A tryptophan sits in a loop near the N-terminus of the target, a bacterial phage P1-related protein, and its broad indole ring is the largest side chain a protein can offer a partner.

The target sequence, possibly one domain of the protein: MSHPEWLPELFPVNPWRHDTYEALYHLFERDFKASQPVYEGQTVWFFPETEDGKEKIFWHLTSRGDKEAGDRLPDFRRSERLPWTRPMLDHPEKPEVLAWDHEEGDGTVKTYVWLENYDFVVIMKKYPDGRRRLITSFWVEYGNTKRKLRKKYDRRI

The starting design, a 65-residue minibinder: QRSRRRSLRRFSRALRRLREFRKRNGRKLSPRSRRRLALLAEQLQESPRGFSEEQVASLIAHILQ

Structure prediction before any mutation:
Amino acid sequence: MSHPEWLPELFPVNPWRHDTYEALYHLFERDFKASQPVYEGQTVWFFPETEDGKEKIFWHLTSRGDKEAGDRLPDFRRSERLPWTRPMLDHPEKPEVLAWDHEEGDGTVKTYVWLENYDFVVIMKKYPDGRRRLITSFWVEYGNTKRKLRKKYDRRI
Amino acid sequence: QRSRRRSLRRFSRALRRLREFRKRNGRKLSPRSRRRLALLAEQLQESPRGFSEEQVASLIAHILQ
Repeated sequence: MSHPEWLPELFPVNPWRHDTYEALYHLFERDFKASQPVYEGQTVWFFPETEDGKEKIFWHLTSRGDKEAGDRLPDFRRSERLPWTRPMLDHPEKPEVLAWDHEEGDGTVKTYVWLENYDFVVIMKKYPDGRRRLITSFWVEYGNTKRKLRKKYDRRI
Repeated sequence: QRSRRRSLRRFSRALRRLREFRKRNGRKLSPRSRRRLALLAEQLQESPRGFSEEQVASLIAHILQ
């Protein structure tokens, strides 16, 4: 139990079984399709386009590799933390969470929701009307990457 | 300098096992399998303490199917 009490247990992905993606997709449906997250009073959405019968964002949250289905590899750290993504968006006020907006070099605004001491970040695009689009998540163990995230936090808008 | 920082993390037994496997079998593997093993190696480098040798063996078996 090396995580905040308000987060669920890690999803069982090891060993990776033939049905693990379907089980993860059921969780994704529950947390993002059956009910949309609300962040700062606005819905969180994602592009509806699919690949192999599931939304491309689902693959982004669980996998790494080429967008072609044949090169996709499970990403164990992202997949086991899929159950954390919705609660992190629902509870950005929790003391374990650093949540902020940051203007990127190309002028777009991204929202970061980061469990700094638990090495997981969820990233969304923020639109002018305040809606957020879910982009990706990362497991972030490296100190250098953590320092880069902290710099973005220091420059938050 | 970025490459130097990654090498300072010391490779786990799991990553060394994967590198030995790739070296021994590389020419026998399909291009698809080689790309997927490279993705696995990348994942292990990002999480040097996050994988056991059993987990890596399971992933290799999954990739080779």

Every structure and outcome here is computed, and none comes from a binding measurement. Each mutant is made from the working design, the best so far, and compared with it. At the outset this is the starting design, which the prediction cannot place reliably on the target.

F51Y adds a hydroxyl to a binder loop phenylalanine with no assignable contacts. Predicted affinity shows no real departure from the working design. The mutant's placement is just as uncertain, so the mutation is set aside.

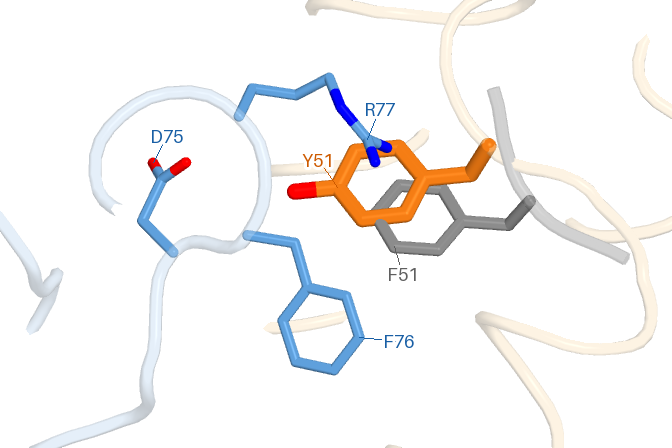
F51Y near target Asp75, Phe76 and Arg77, with the old side chain gray, the new one orange and target residues blue. Only one of the repeated predictions is pictured each time, with dashes for its possible hydrogen bonds; a bond that most other predictions lack is treated as absent in the text.

R9L trades a charge for a hydrophobic side chain in the binder's first helix, where Arg9 has no known partner. The computed verdict is an equivalent binder. It still finds no definite position and is not kept.

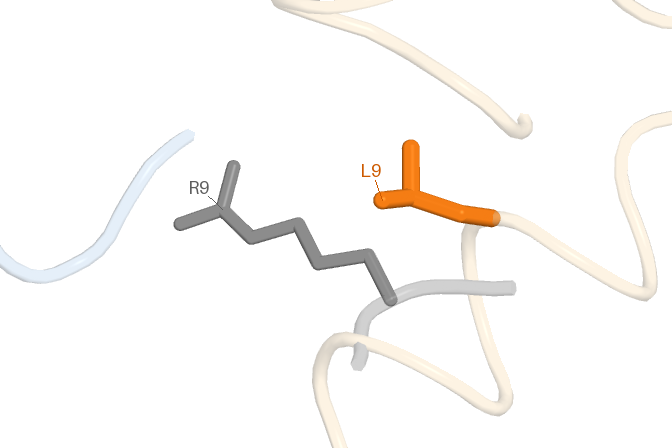
R9L, with the old binder laid onto the new pose and no target residue close enough to draw.

E46I and F51L put aliphatic side chains in the second helix and the following loop, replacing residues without established contacts. The binder is expected to bind about the same. The added branching yields no dependable interface, and neither mutation stays.

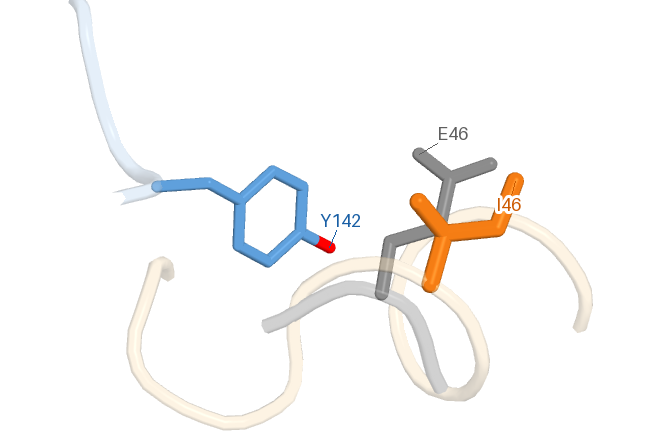
E46I near target Tyr142, with the old binder laid onto the new pose.

R32H shortens a second-helix arginine, also without a known partner, and removes most of its charge. Modelled affinity holds roughly level. The pose remains unresolved, and Arg32 is retained.

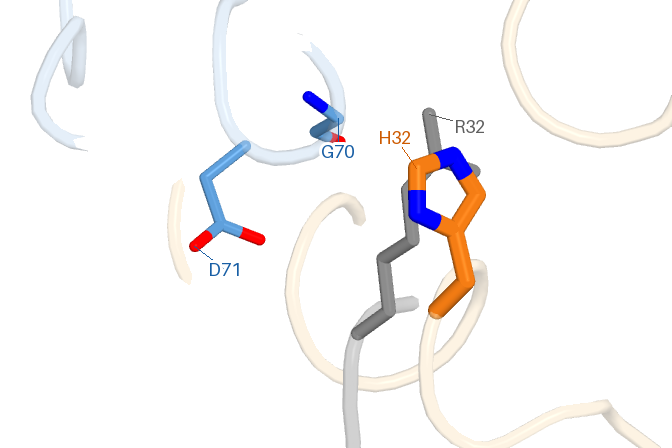
R32H beside target Gly70 and Asp71.

R9S and P48M place a small polar residue in the first helix and a flexible one in the loop after the second; neither original has defined contacts. The prediction is an impaired binder. With no trustworthy pose, contacts cannot explain the loss, and both are dropped.

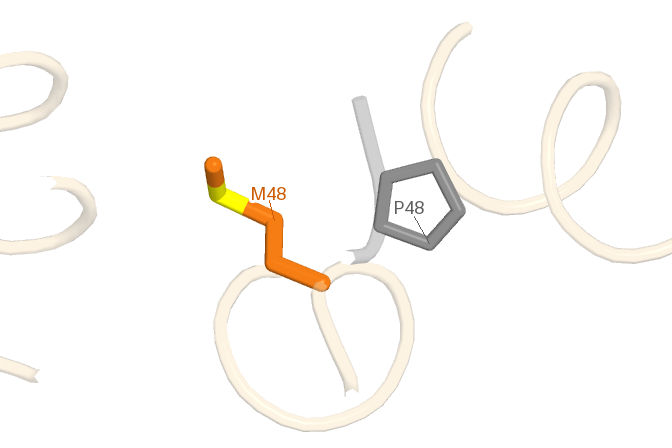
P48M, with the old binder laid onto the new pose and no target residue within drawing range.

R2I removes a first-helix charge while E42R reverses one in the second helix, again at positions with no known partners. Predicted binding is much the same. The binder remains unplaced, and the pair is left behind.

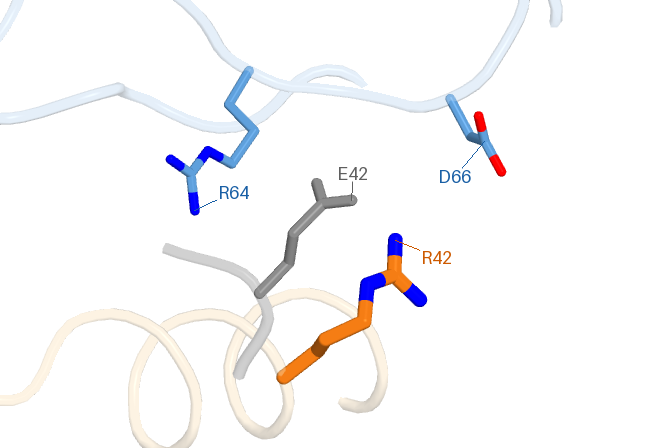
E42R near target Arg64 and Asp66.

Q55K puts a positive charge on the third helix, where Gln55 has no contacts that can yet be assigned. Computed affinity declines. The uncertain pose offers no structural explanation, and the mutation is rejected.

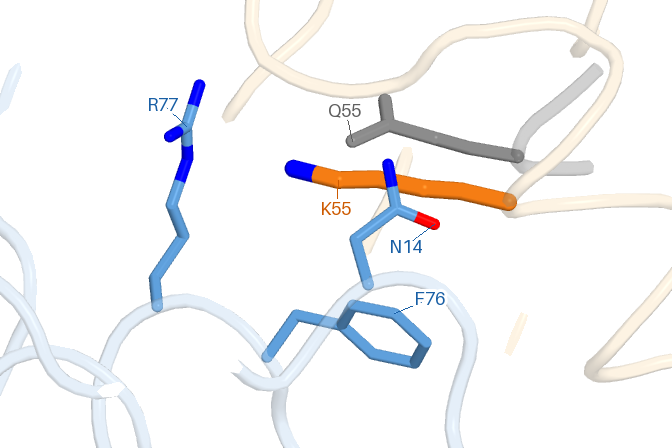
Q55K near target Asn14, Phe76 and Arg77.

R5E reverses a first-helix charge and E42Q neutralizes a second-helix one, neither with an identified partner. The modelled verdict is a comparable binder. No reliable interface appears, so the working design stands.

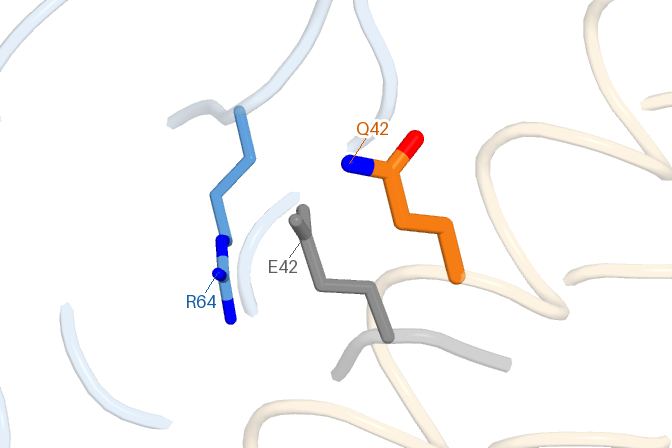
E42Q near target Arg64.

H62Y enlarges an aromatic residue in the third helix, where His62 has no established contacts. With it in place, the binder is predicted to bind better. A credible pose now emerges, with Tyr62 against the target's Trp16, Tyr21 and Pro74. The larger ring probably buries these aromatic and proline surfaces more fully than histidine can. This mutant becomes the working design.

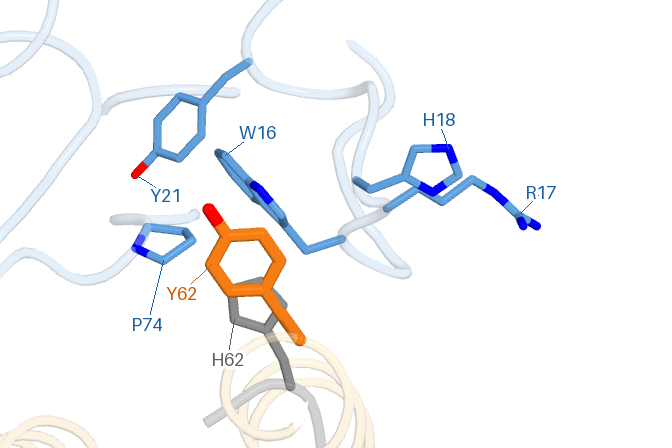
H62Y among target Trp16, Arg17, His18, Tyr21 and Pro74.

F51H and S58K alter two interface residues. The binder's Phe51 lies against target Arg64, while its Ser58 touches target Pro15 and hydrogen-bonds to the backbone of Trp16. Predicted affinity falls. The pose becomes unreliable again, perhaps because a long lysine cannot fit where serine reaches the backbone, although the histidine may share the blame. Both are discarded.

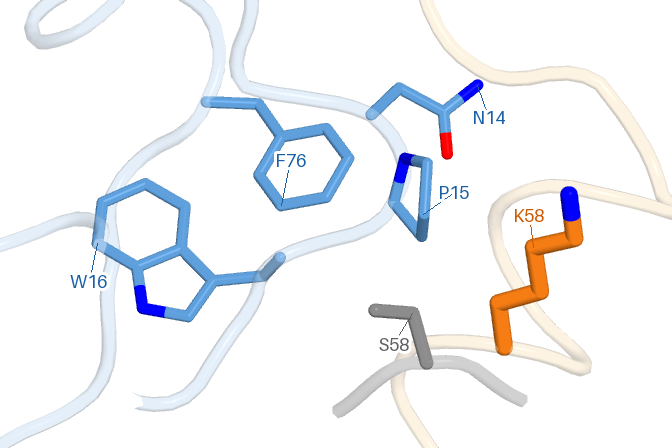
S58K beside target Asn14, Pro15, Trp16 and Phe76.

R32E reverses the charge of a binder residue that only grazes target Gly70 and Asp71. The computed result is an equivalent binder. Glu32 makes no lasting contact, and tolerance of an acid so near an aspartate suggests that this position contributes little. The working design keeps Arg32.

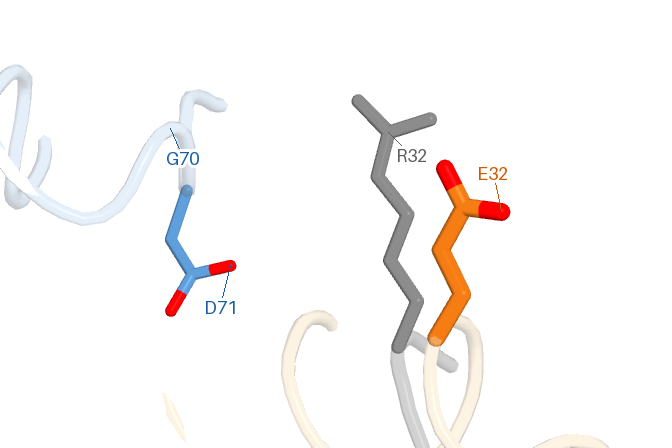
R32E beside target Gly70 and Asp71.

R32A trims that same peripheral arginine, and L40E puts a charge in place of a second-helix leucine resting on target Leu73. The binder is expected to bind far worse. It loses its defined pose. Since position 32 tolerates glutamate, L40E is the likelier cause: burying a carboxylate against leucine costs it the water that stabilizes its charge. Neither mutation is tested alone, and neither is kept.

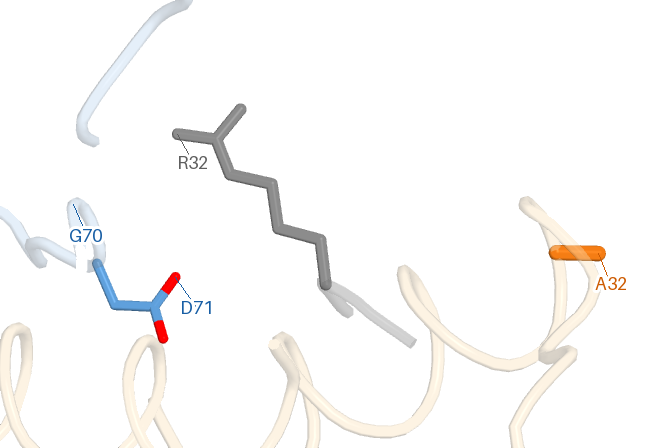
R32A near target Gly70 and Asp71, with the mutant laid onto the earlier design's pose.

R49A, F51K and L59I come together. The binder's loop residue Arg49 lies against target Trp139 and Glu141, and its backbone hydrogen-bonds to Arg77 and Glu141. Binder Phe51 meets target Arg64, and Leu59 in the third helix covers target Pro74 and Phe76. Modelled affinity drops. Ala49 and Lys51 hold no stable contacts, Ile59 reaches only Phe76, and the binder's Gln43 loses its hydrogen bond to Arg64. The loop seems to let go while hydrophobic coverage shrinks, but the effects cannot be separated. All are dropped.

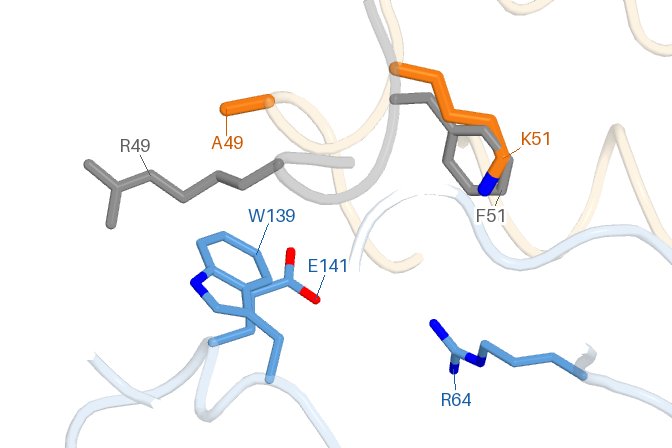
R49A and F51K near target Arg64, Trp139 and Glu141.

G50S adds a side chain to a loop glycine that just brushes target Arg77, Trp139 and Glu141, and Q55D puts an acid where glutamine leans on target Phe76. The predicted verdict is a greatly improved binder. Ser50 hydrogen-bonds to the target's Glu141 and, through its own backbone, to Arg77. Asp55 keeps the Phe76 contact, hydrogen-bonds to target Asn14 and forms a salt bridge with Arg77; binder Ser58 now meets Phe76 too. Charge complementarity with Arg77 would also account for the poorer result with lysine at 55, though the credit here belongs to the pair. Both enter the working design.

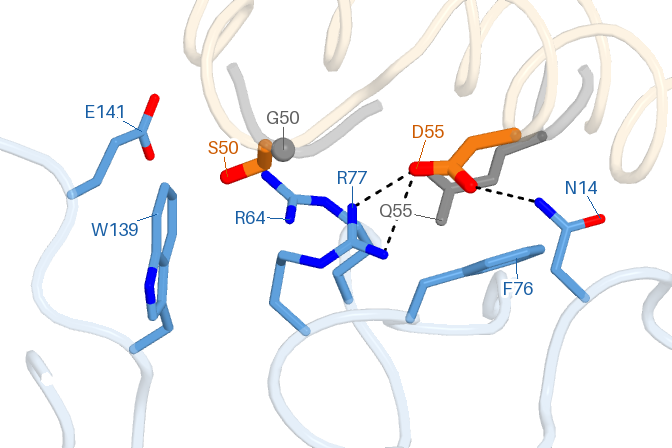
G50S and Q55D with target Asn14, Arg64, Phe76, Arg77, Trp139 and Glu141.

E42R, Q43L and Q65S change two neighbours in the second helix and the binder's C-terminus. Glu42 has no persistent contact, Gln43 touches and hydrogen-bonds to target Arg64, and Gln65 rests on target His18. The binder is expected to bind better. Leu43 lies along Arg64 without the hydrogen bond, while Arg42 and Ser65 have no steady partners. Binder Leu39 gains contact with target Arg72, but Arg49 leaves target Trp139 and Phe51 leaves Arg64. Leucine may suit the hydrocarbon stem of arginine, yet this mixed exchange does not clearly explain the gain. All three are carried forward.

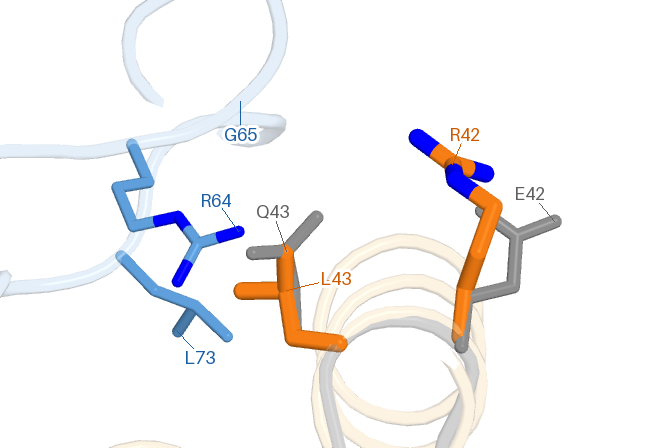
Q43L and E42R near target Arg64, Gly65 and Leu73.

K28F and Q45R replace residues of the first and second helices that make no regular target contact, and L59Y enlarges the leucine over target Pro74 and Phe76. Computed affinity declines. Phe28 and Arg45 stay unengaged, while Tyr59 keeps both contacts and hydrogen-bonds to the backbone of each. Binder Tyr62 gains target Leu73, and Arg49 regains target Trp139 but loses Tyr142. Binder Arg36 also loses its hydrogen bond to the target's Arg72 backbone. The bulky ring may shift the binder enough to offset its new bonds, though the other mutations could contribute. None is kept.

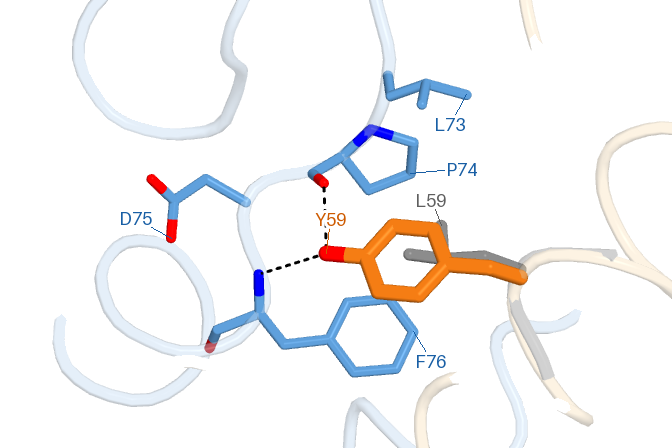
L59Y beside target Leu73, Pro74, Asp75 and Phe76.

The best design overall carries E42R, Q43L, G50S, Q55D, H62Y and Q65S. It is predicted to bind far better than the start, through a confidently modelled interface.

Its sequence: QRSRRRSLRRFSRALRRLREFRKRNGRKLSPRSRRRLALLARLLQESPRSFSEEDVASLIAYILS

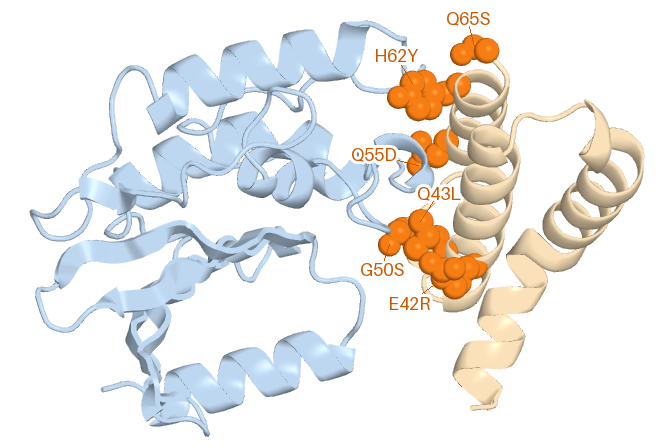
The final complex, with the target pale blue, the binder pale orange and side chains that differ from the start as orange spheres.

The predictions favor a hydrophobic centre built on the target's Trp16, Leu73, Pro74 and Phe76. Binder position 62 wants a large aromatic such as tyrosine against Trp16 and Pro74, the only gain traced to a single mutation. Leu59 covers Pro74 and Phe76, Leu39 and Ile63 meet Leu73, and Leu43 lies along target Arg64.

Around that centre, the models favor well-matched polar groups: an acid at binder position 55 for the target's Arg77 and Asn14, serine at 50 for Glu141, and serine at 58 for the Trp16 backbone. Binder Arg35 pairs with target Asp71, Arg36 bonds to the Arg72 backbone, Ser47 bonds to Arg64, and Arg49 lies against Glu141 and Tyr142.

The predictions argue against lysine at binder position 55. Less certainly, because these mutations come in groups, they disfavor an acid at 40, lysine at 58, stripping the loop of Arg49 and Phe51, and exchanging Leu59 for isoleucine or tyrosine.